Swapping side chains on a minibinder for a Streptomyces methyltransferase

The target is a class I SAM-dependent methyltransferase from Streptomyces.

Target sequence: MERWCAPPDEADATVLARCRGGVLDVGCGPGRLVAALAARGHPVLGIDVSRHAVERAVREGGAALCRSVFDPLPGTGRWATLLLIDGNIGIGGDPAALLARARELAAPDGTVLVETAGTELDERVVVRVDDGRGGHGTPFPWARLGTRALLAHGGRAGWRAVEHWRVGGRRFVQLRRG

Starting minibinder: MKDFTVNQKTKGENSIFASVTADGKTYIFLVEKDEDGKLSVYFSDESDREEAKEIVEEIAKEL

All structures and binding effects here come from computed models of the complex, not from measurements.

What happens when the binder takes p.Phe29Leu and p.Glu46Leu together? Phe29, on its third strand, only grazes the target's Leu65, while Glu46, on its helix, forms a salt bridge with the target's Arg67. Predicted affinity decreases sharply. Leu29 still just brushes Leu65, and the uncharged Leu46 hardly reaches Arg67. The lost charge pair is a plausible cause, though removing the ring at position 29 could also matter.

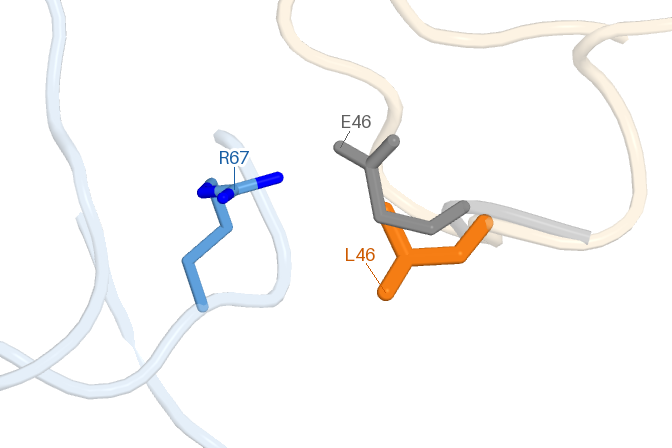
The binder's p.Glu46Leu beside the target's Arg67, with the old side chain gray, the new one orange and target residues blue. Dashes in these pictures mark polar contacts in a single prediction; the description keeps to bonds found in a majority of the models.

How does p.Leu30Ile fare? The binder's Leu30, also on the third strand, rests against the target's Leu45 and Pro74. The swap is predicted to strengthen binding. Ile30 keeps both partners and adds the target's Leu65, while the binder's Tyr42 gains contact with the target's Arg67. Isoleucine branches nearer the backbone, which suits a strand and may fit this hydrophobic patch better. This mutant becomes the parent, the design on which further swaps are made.

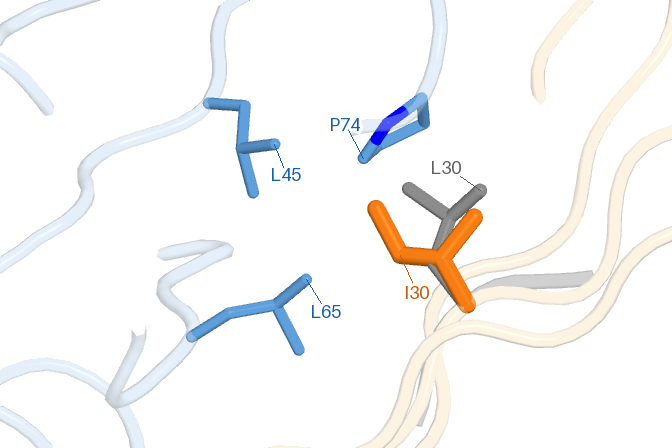
The swap p.Leu30Ile with the target's Leu45, Leu65 and Pro74.

What does p.Tyr42Gln do? On the binder's fourth strand, Tyr42 lies against the target's Arg67, Pro72, Leu73 and Pro74. The swap is predicted to weaken binding greatly, and the mutant has no reliable placement on the target. Its contacts therefore cannot be read, but a flexible, polar glutamine is probably a poor substitute for a broad ring against this proline-rich loop.

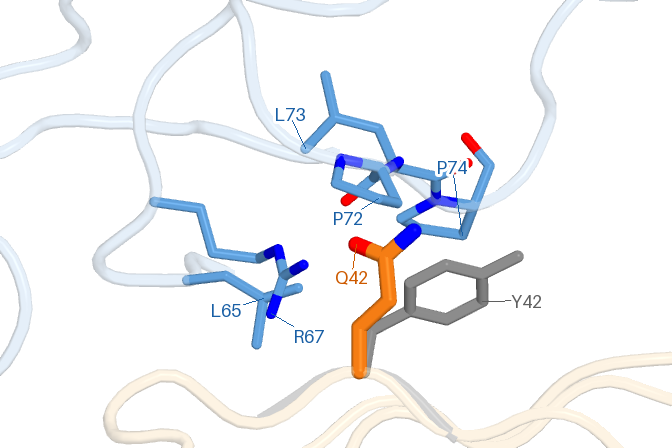
The swap p.Tyr42Gln, overlaid on the parent's pose, with the target's Leu65, Arg67, Pro72, Leu73 and Pro74.

Where does pairing p.Phe17Tyr with p.Asp45Glu lead? Phe17, on the binder's second strand, covers the target's Val58, Ala63, Ala64 and Leu65. Asp45, in a binder loop, leans on the target's Arg51 and forms a salt bridge with it. Together the swaps are predicted to diminish binding. Tyr17 stays on the alanines and hydrogen-bonds to the Ala64 backbone, but gives up Val58 and Leu65. Glu45 keeps the salt bridge without the close packing. The new hydrogen bond seems not to repay the packing lost across both sites.

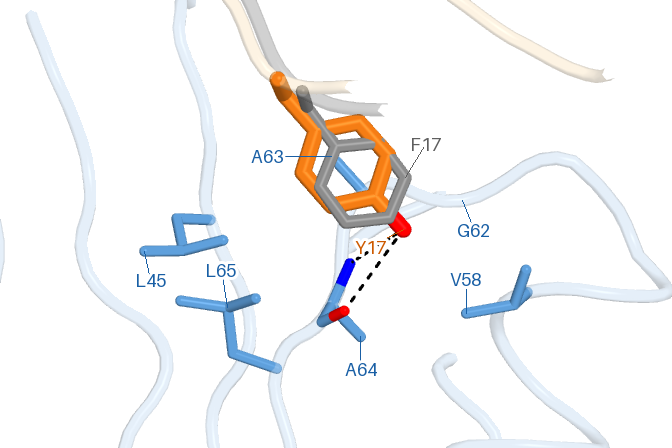
The swap p.Phe17Tyr with the target's Val58, Ala63, Ala64 and Leu65.

What about p.Glu32Thr with p.Glu46Trp? Glu32, on the binder's third strand, touches the target's Pro74, hydrogen-bonds to the Gly75 backbone and forms a salt bridge with Arg78. The binder's Glu46 pairs with the target's Arg67. Predicted affinity decreases steeply. Thr32 only skims Pro74, and Trp46 finds no lasting partner. The binder's Phe17 and Ile30 also lose the target's Leu65, and its Tyr42 loses Arg67. Removing both acids may loosen the wider interface, though their shares cannot be separated.

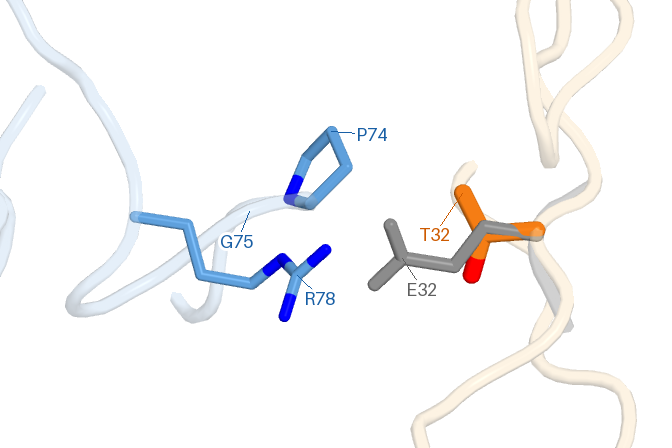
The swap p.Glu32Thr with the target's Pro74, Gly75 and Arg78.

How does the binder respond to p.Gln8His? Gln8, on its first strand, sits against the target's Gly61 and hydrogen-bonds to that residue's backbone. Predicted affinity is essentially unchanged. His8 makes the same contacts, presumably because its ring can donate a hydrogen bond much as the amide does. The parent keeps Gln8.

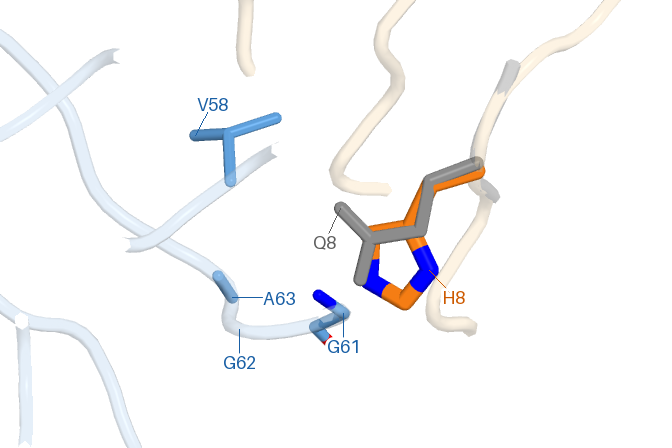
The swap p.Gln8His with the target's Val58, Gly61, Gly62 and Ala63.

What comes of combining p.Gln8Met and p.Ser44Asp? The binder's Gln8 bonds to the target's Gly61 backbone, and Ser44, in the loop after the fourth strand, nestles against the target's Cys66 and hydrogen-bonds to its backbone. The pair is predicted to weaken binding substantially. Met8 touches Gly61 and Gly62 but loses the hydrogen bond. Asp44 keeps the Cys66 contacts and adds a salt bridge to the target's Arg51. The missing bond may be costly, or a new acid beside the binder's Asp45 may be unfavorable despite that bridge.

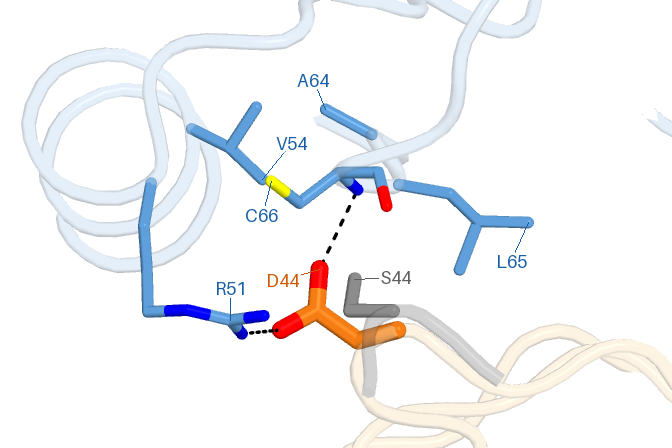
The swap p.Ser44Asp with the target's Arg51, Leu65 and Cys66.

What is the effect of p.Tyr42Val? The binder's Tyr42 spans the target's Arg67 and the loop from Pro72 to Pro74. Predicted affinity decreases markedly, and the modelled complex is too uncertain to interpret. Valine is hydrophobic and well suited to strands, but probably too short to cover the same surface.

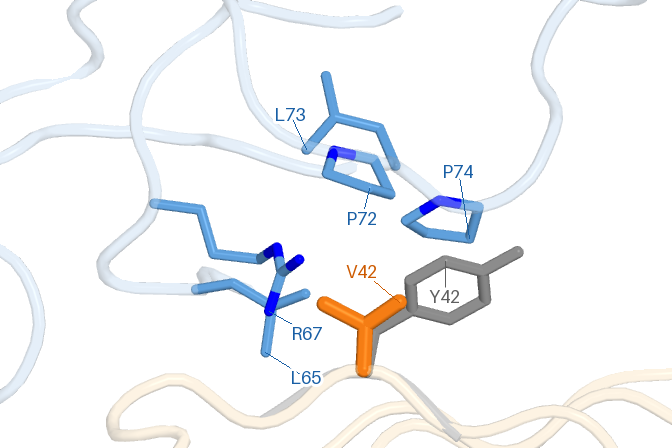
The swap p.Tyr42Val, overlaid on the parent's pose, with the target's Arg67, Pro72, Leu73 and Pro74.

And p.Tyr42Leu, which puts a longer aliphatic side chain in place of the ring on that same target loop? It is predicted to diminish binding greatly. Leu42 still reaches the target's Arg67, Pro72, Leu73 and Pro74, although the binder's Ile30 loses the target's Leu45. The contacts alone do not explain so large a drop. A flat aromatic face may fit against prolines and arginine more closely than leucine can.

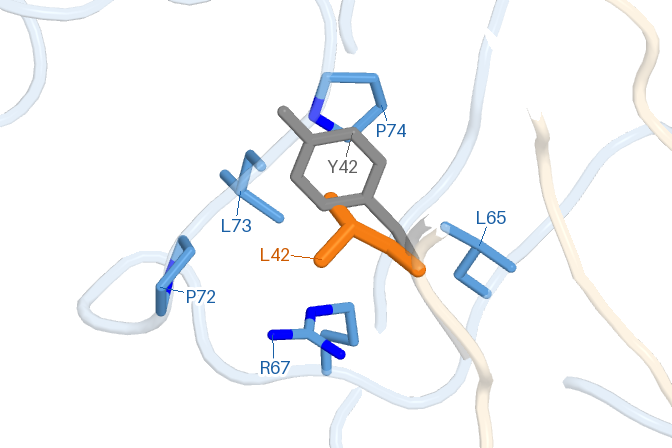
The swap p.Tyr42Leu with the target's Arg67, Pro72, Leu73 and Pro74.

What follows from p.Glu32Arg? The binder's Glu32 engages the target's Pro74, the Gly75 backbone and the positively charged Arg78. Predicted affinity decreases drastically, with no dependable binding pose. The swap would set a positive charge opposite Arg78, so repulsion in place of a salt bridge is the likely reason.

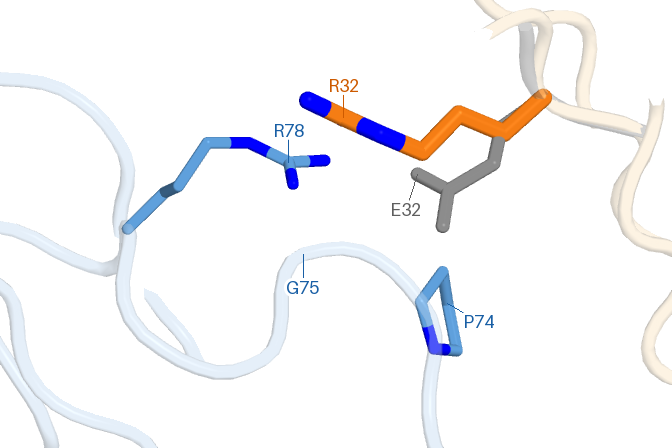
The swap p.Glu32Arg, overlaid on the parent's pose, with the target's Pro74, Gly75 and Arg78.

How does p.Ser19Met play out? Ser19, on the binder's second strand, makes only glancing contact with the target's Val58. The swap is predicted to weaken binding considerably. Met19 does pack against Val58, but the binder's Phe17 loses the target's Leu65. The larger side chain may crowd its strand neighbor, gaining a contact at the expense of a better fit.

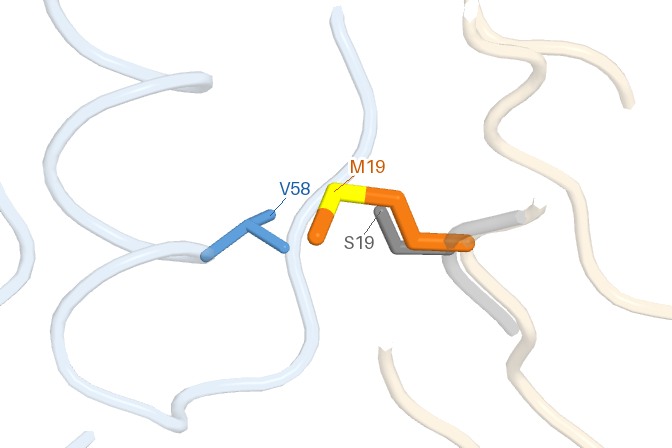
The swap p.Ser19Met with the target's Val58.

What does p.Ser44Trp bring? The binder's Ser44 lies against the target's Cys66, hydrogen-bonded to its backbone. The swap is predicted to diminish binding severely, and the model cannot settle on a trustworthy pose. Tryptophan is probably too bulky for a spot where the binder runs so close to the target's main chain.

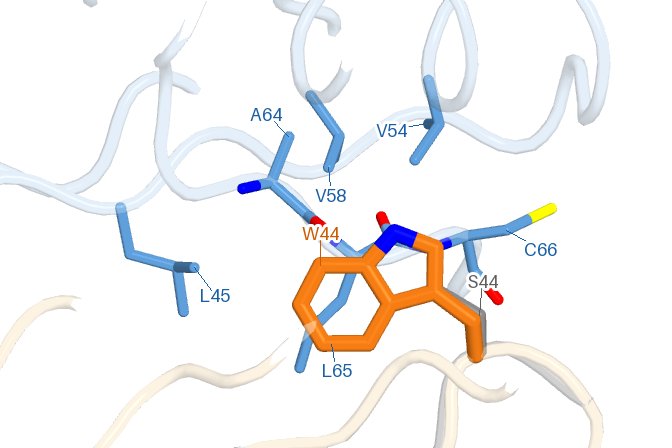
The swap p.Ser44Trp, overlaid on the parent's pose, with the target's Val54, Ala64, Leu65 and Cys66.

What happens with p.Tyr42Arg? It replaces the binder's ring on the target's Arg67, Pro72, Leu73 and Pro74 with a long, charged side chain. Predicted affinity decreases sharply, and the mutant's position on the target is unresolved. As with the other replacements here, the missing aromatic face is a likely cause, and a positive charge near Arg67 may add to the cost.

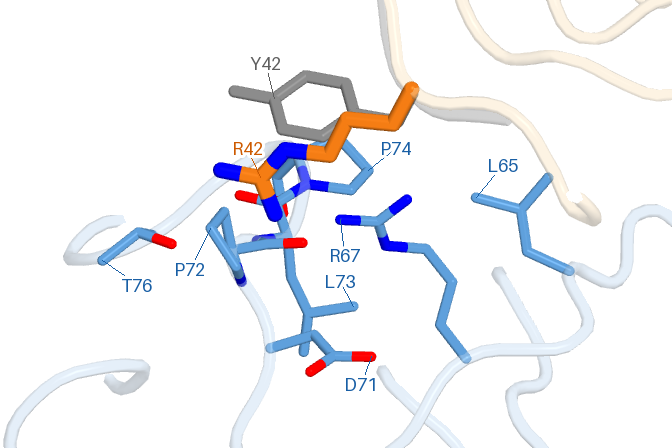
The swap p.Tyr42Arg, overlaid on the parent's pose, with the target's Arg67, Pro72, Leu73 and Pro74.

How do p.Gln8Asn and p.Ile30Tyr fare together? The binder's Gln8 touches and bonds to the target's Gly61, while Ile30 rests on the target's Leu45, Leu65 and Pro74. The pair is predicted to boost binding. Asn8 stays against Gly61 and now hydrogen-bonds to the backbones of the target's Val58, Gly61 and Gly62. Tyr30 keeps the partners isoleucine had. The shorter amide may sit better where the target's helix gives way to a loop, and the ring may fill the hydrophobic patch more fully, but neither swap is tested alone. Both carry forward into the new parent.

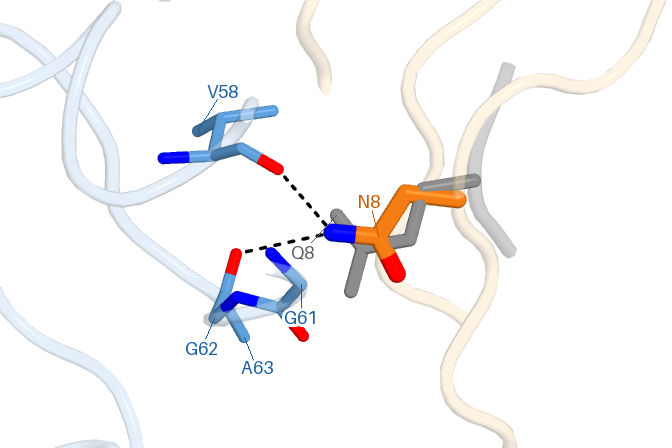
The swap p.Gln8Asn with the target's Val58, Gly61, Gly62 and Ala63.

What about p.Phe17Val alongside p.Glu32Gln? The binder's Phe17 covers the target's Val58 and Ala63 through Leu65, and Glu32 engages the target's Pro74, Gly75 and Arg78. Predicted affinity decreases greatly. Val17 retains only Ala63, and the neutral Gln32 merely brushes Pro74 and Gly75, without the salt bridge. The binder's Asn8 also loses its bonds to Val58 and Gly62 and its packing on Gly61, although its Thr10 gains a hydrogen bond to the Gly61 backbone. Lost hydrophobic coverage and lost charge could both contribute.

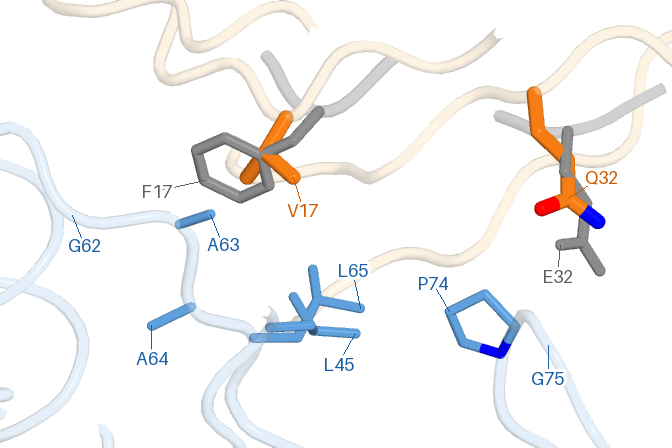
The swaps p.Phe17Val and p.Glu32Gln with the target's Ala63, Ala64, Leu65, Pro74 and Gly75.

Where do p.Tyr42Arg and p.Glu46Asp leave the design? Both original binder residues meet the target's Arg67, Glu46 through a salt bridge and Tyr42 through packing that extends to Pro72, Leu73 and Pro74. The combination is predicted to weaken binding heavily, and no credible pose emerges. Arg42 alone has a similar effect in the earlier parent, so this mutant says little about the shorter acid at position 46.

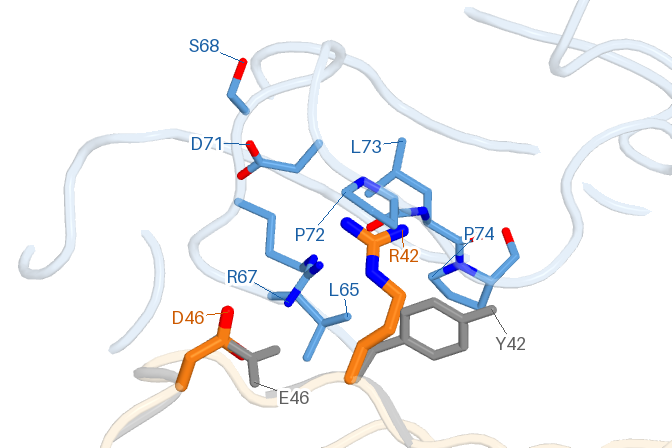
The swaps p.Tyr42Arg and p.Glu46Asp, overlaid on the parent's pose, with the target's Arg67, Pro72, Leu73 and Pro74.

What does p.Phe43Leu do? Phe43, on the binder's fourth strand, hydrogen-bonds to the target's Arg67 through its own backbone. Predicted affinity stays about level. Leu43 keeps that bond, and a main-chain contact probably depends little on the side chain. The parent retains Phe43.

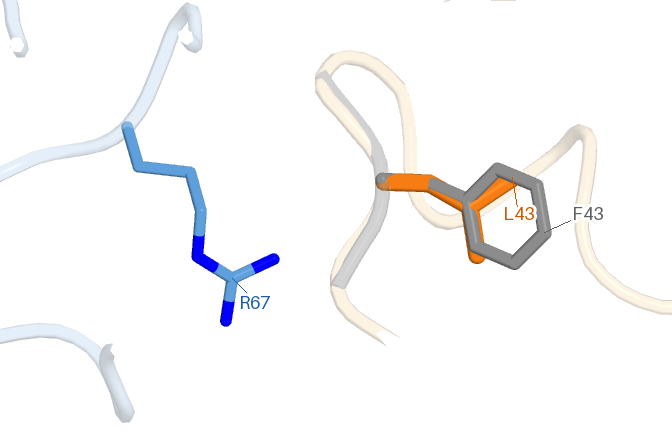
The swap p.Phe43Leu with the target's Arg67.

The best design overall carries p.Gln8Asn and p.Leu30Tyr, the latter reached by way of isoleucine. Its interface is modelled with confidence, and its predicted binding is much stronger than that of the starting minibinder.

Final minibinder: MKDFTVNNKTKGENSIFASVTADGKTYIFYVEKDEDGKLSVYFSDESDREEAKEIVEEIAKEL

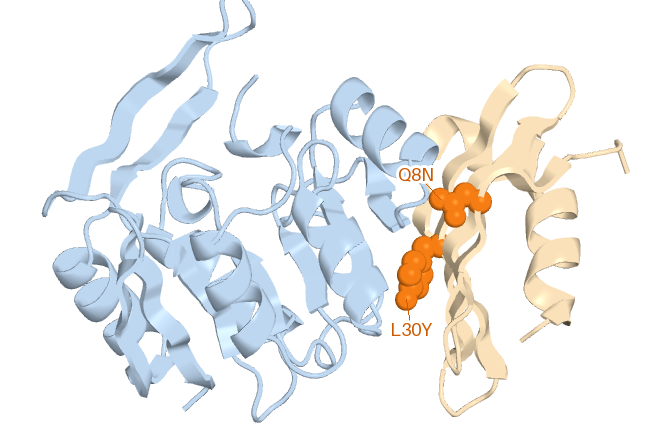
The whole final complex, with the target pale blue, the binder pale orange and the side chains that differ from the start as orange spheres.

For this target, the predictions favor a sheet of hydrophobic side chains bordered by polar contacts. The binder's Tyr42 belongs against the target's Arg67 and Pro72 to Pro74, where glutamine, valine, leucine and arginine all fare badly. Phe17 covers the target's Val58 and Ala63 to Leu65, with the binder's Ile28 also on Val58. Position 30 suits a side chain that reaches the target's Leu45, Leu65 and Pro74 together, as isoleucine and tyrosine do.

Around that core, the models favor acids facing the target's arginines: Glu32 for Arg78, Asp45 for Arg51 and Glu46 for Arg67. The clearest evidence is at position 32, the only one of these changed alone. Binder position 8 appears to want a hydrogen-bond donor for the target's backbone around Gly61, with asparagine in the best design. Position 43 contributes through its backbone and tolerates leucine.

The predictions argue against bulk at the binder's Ser19 and Ser44, against positive charge opposite the target's arginines, and against chasing a new contact at the cost of existing packing.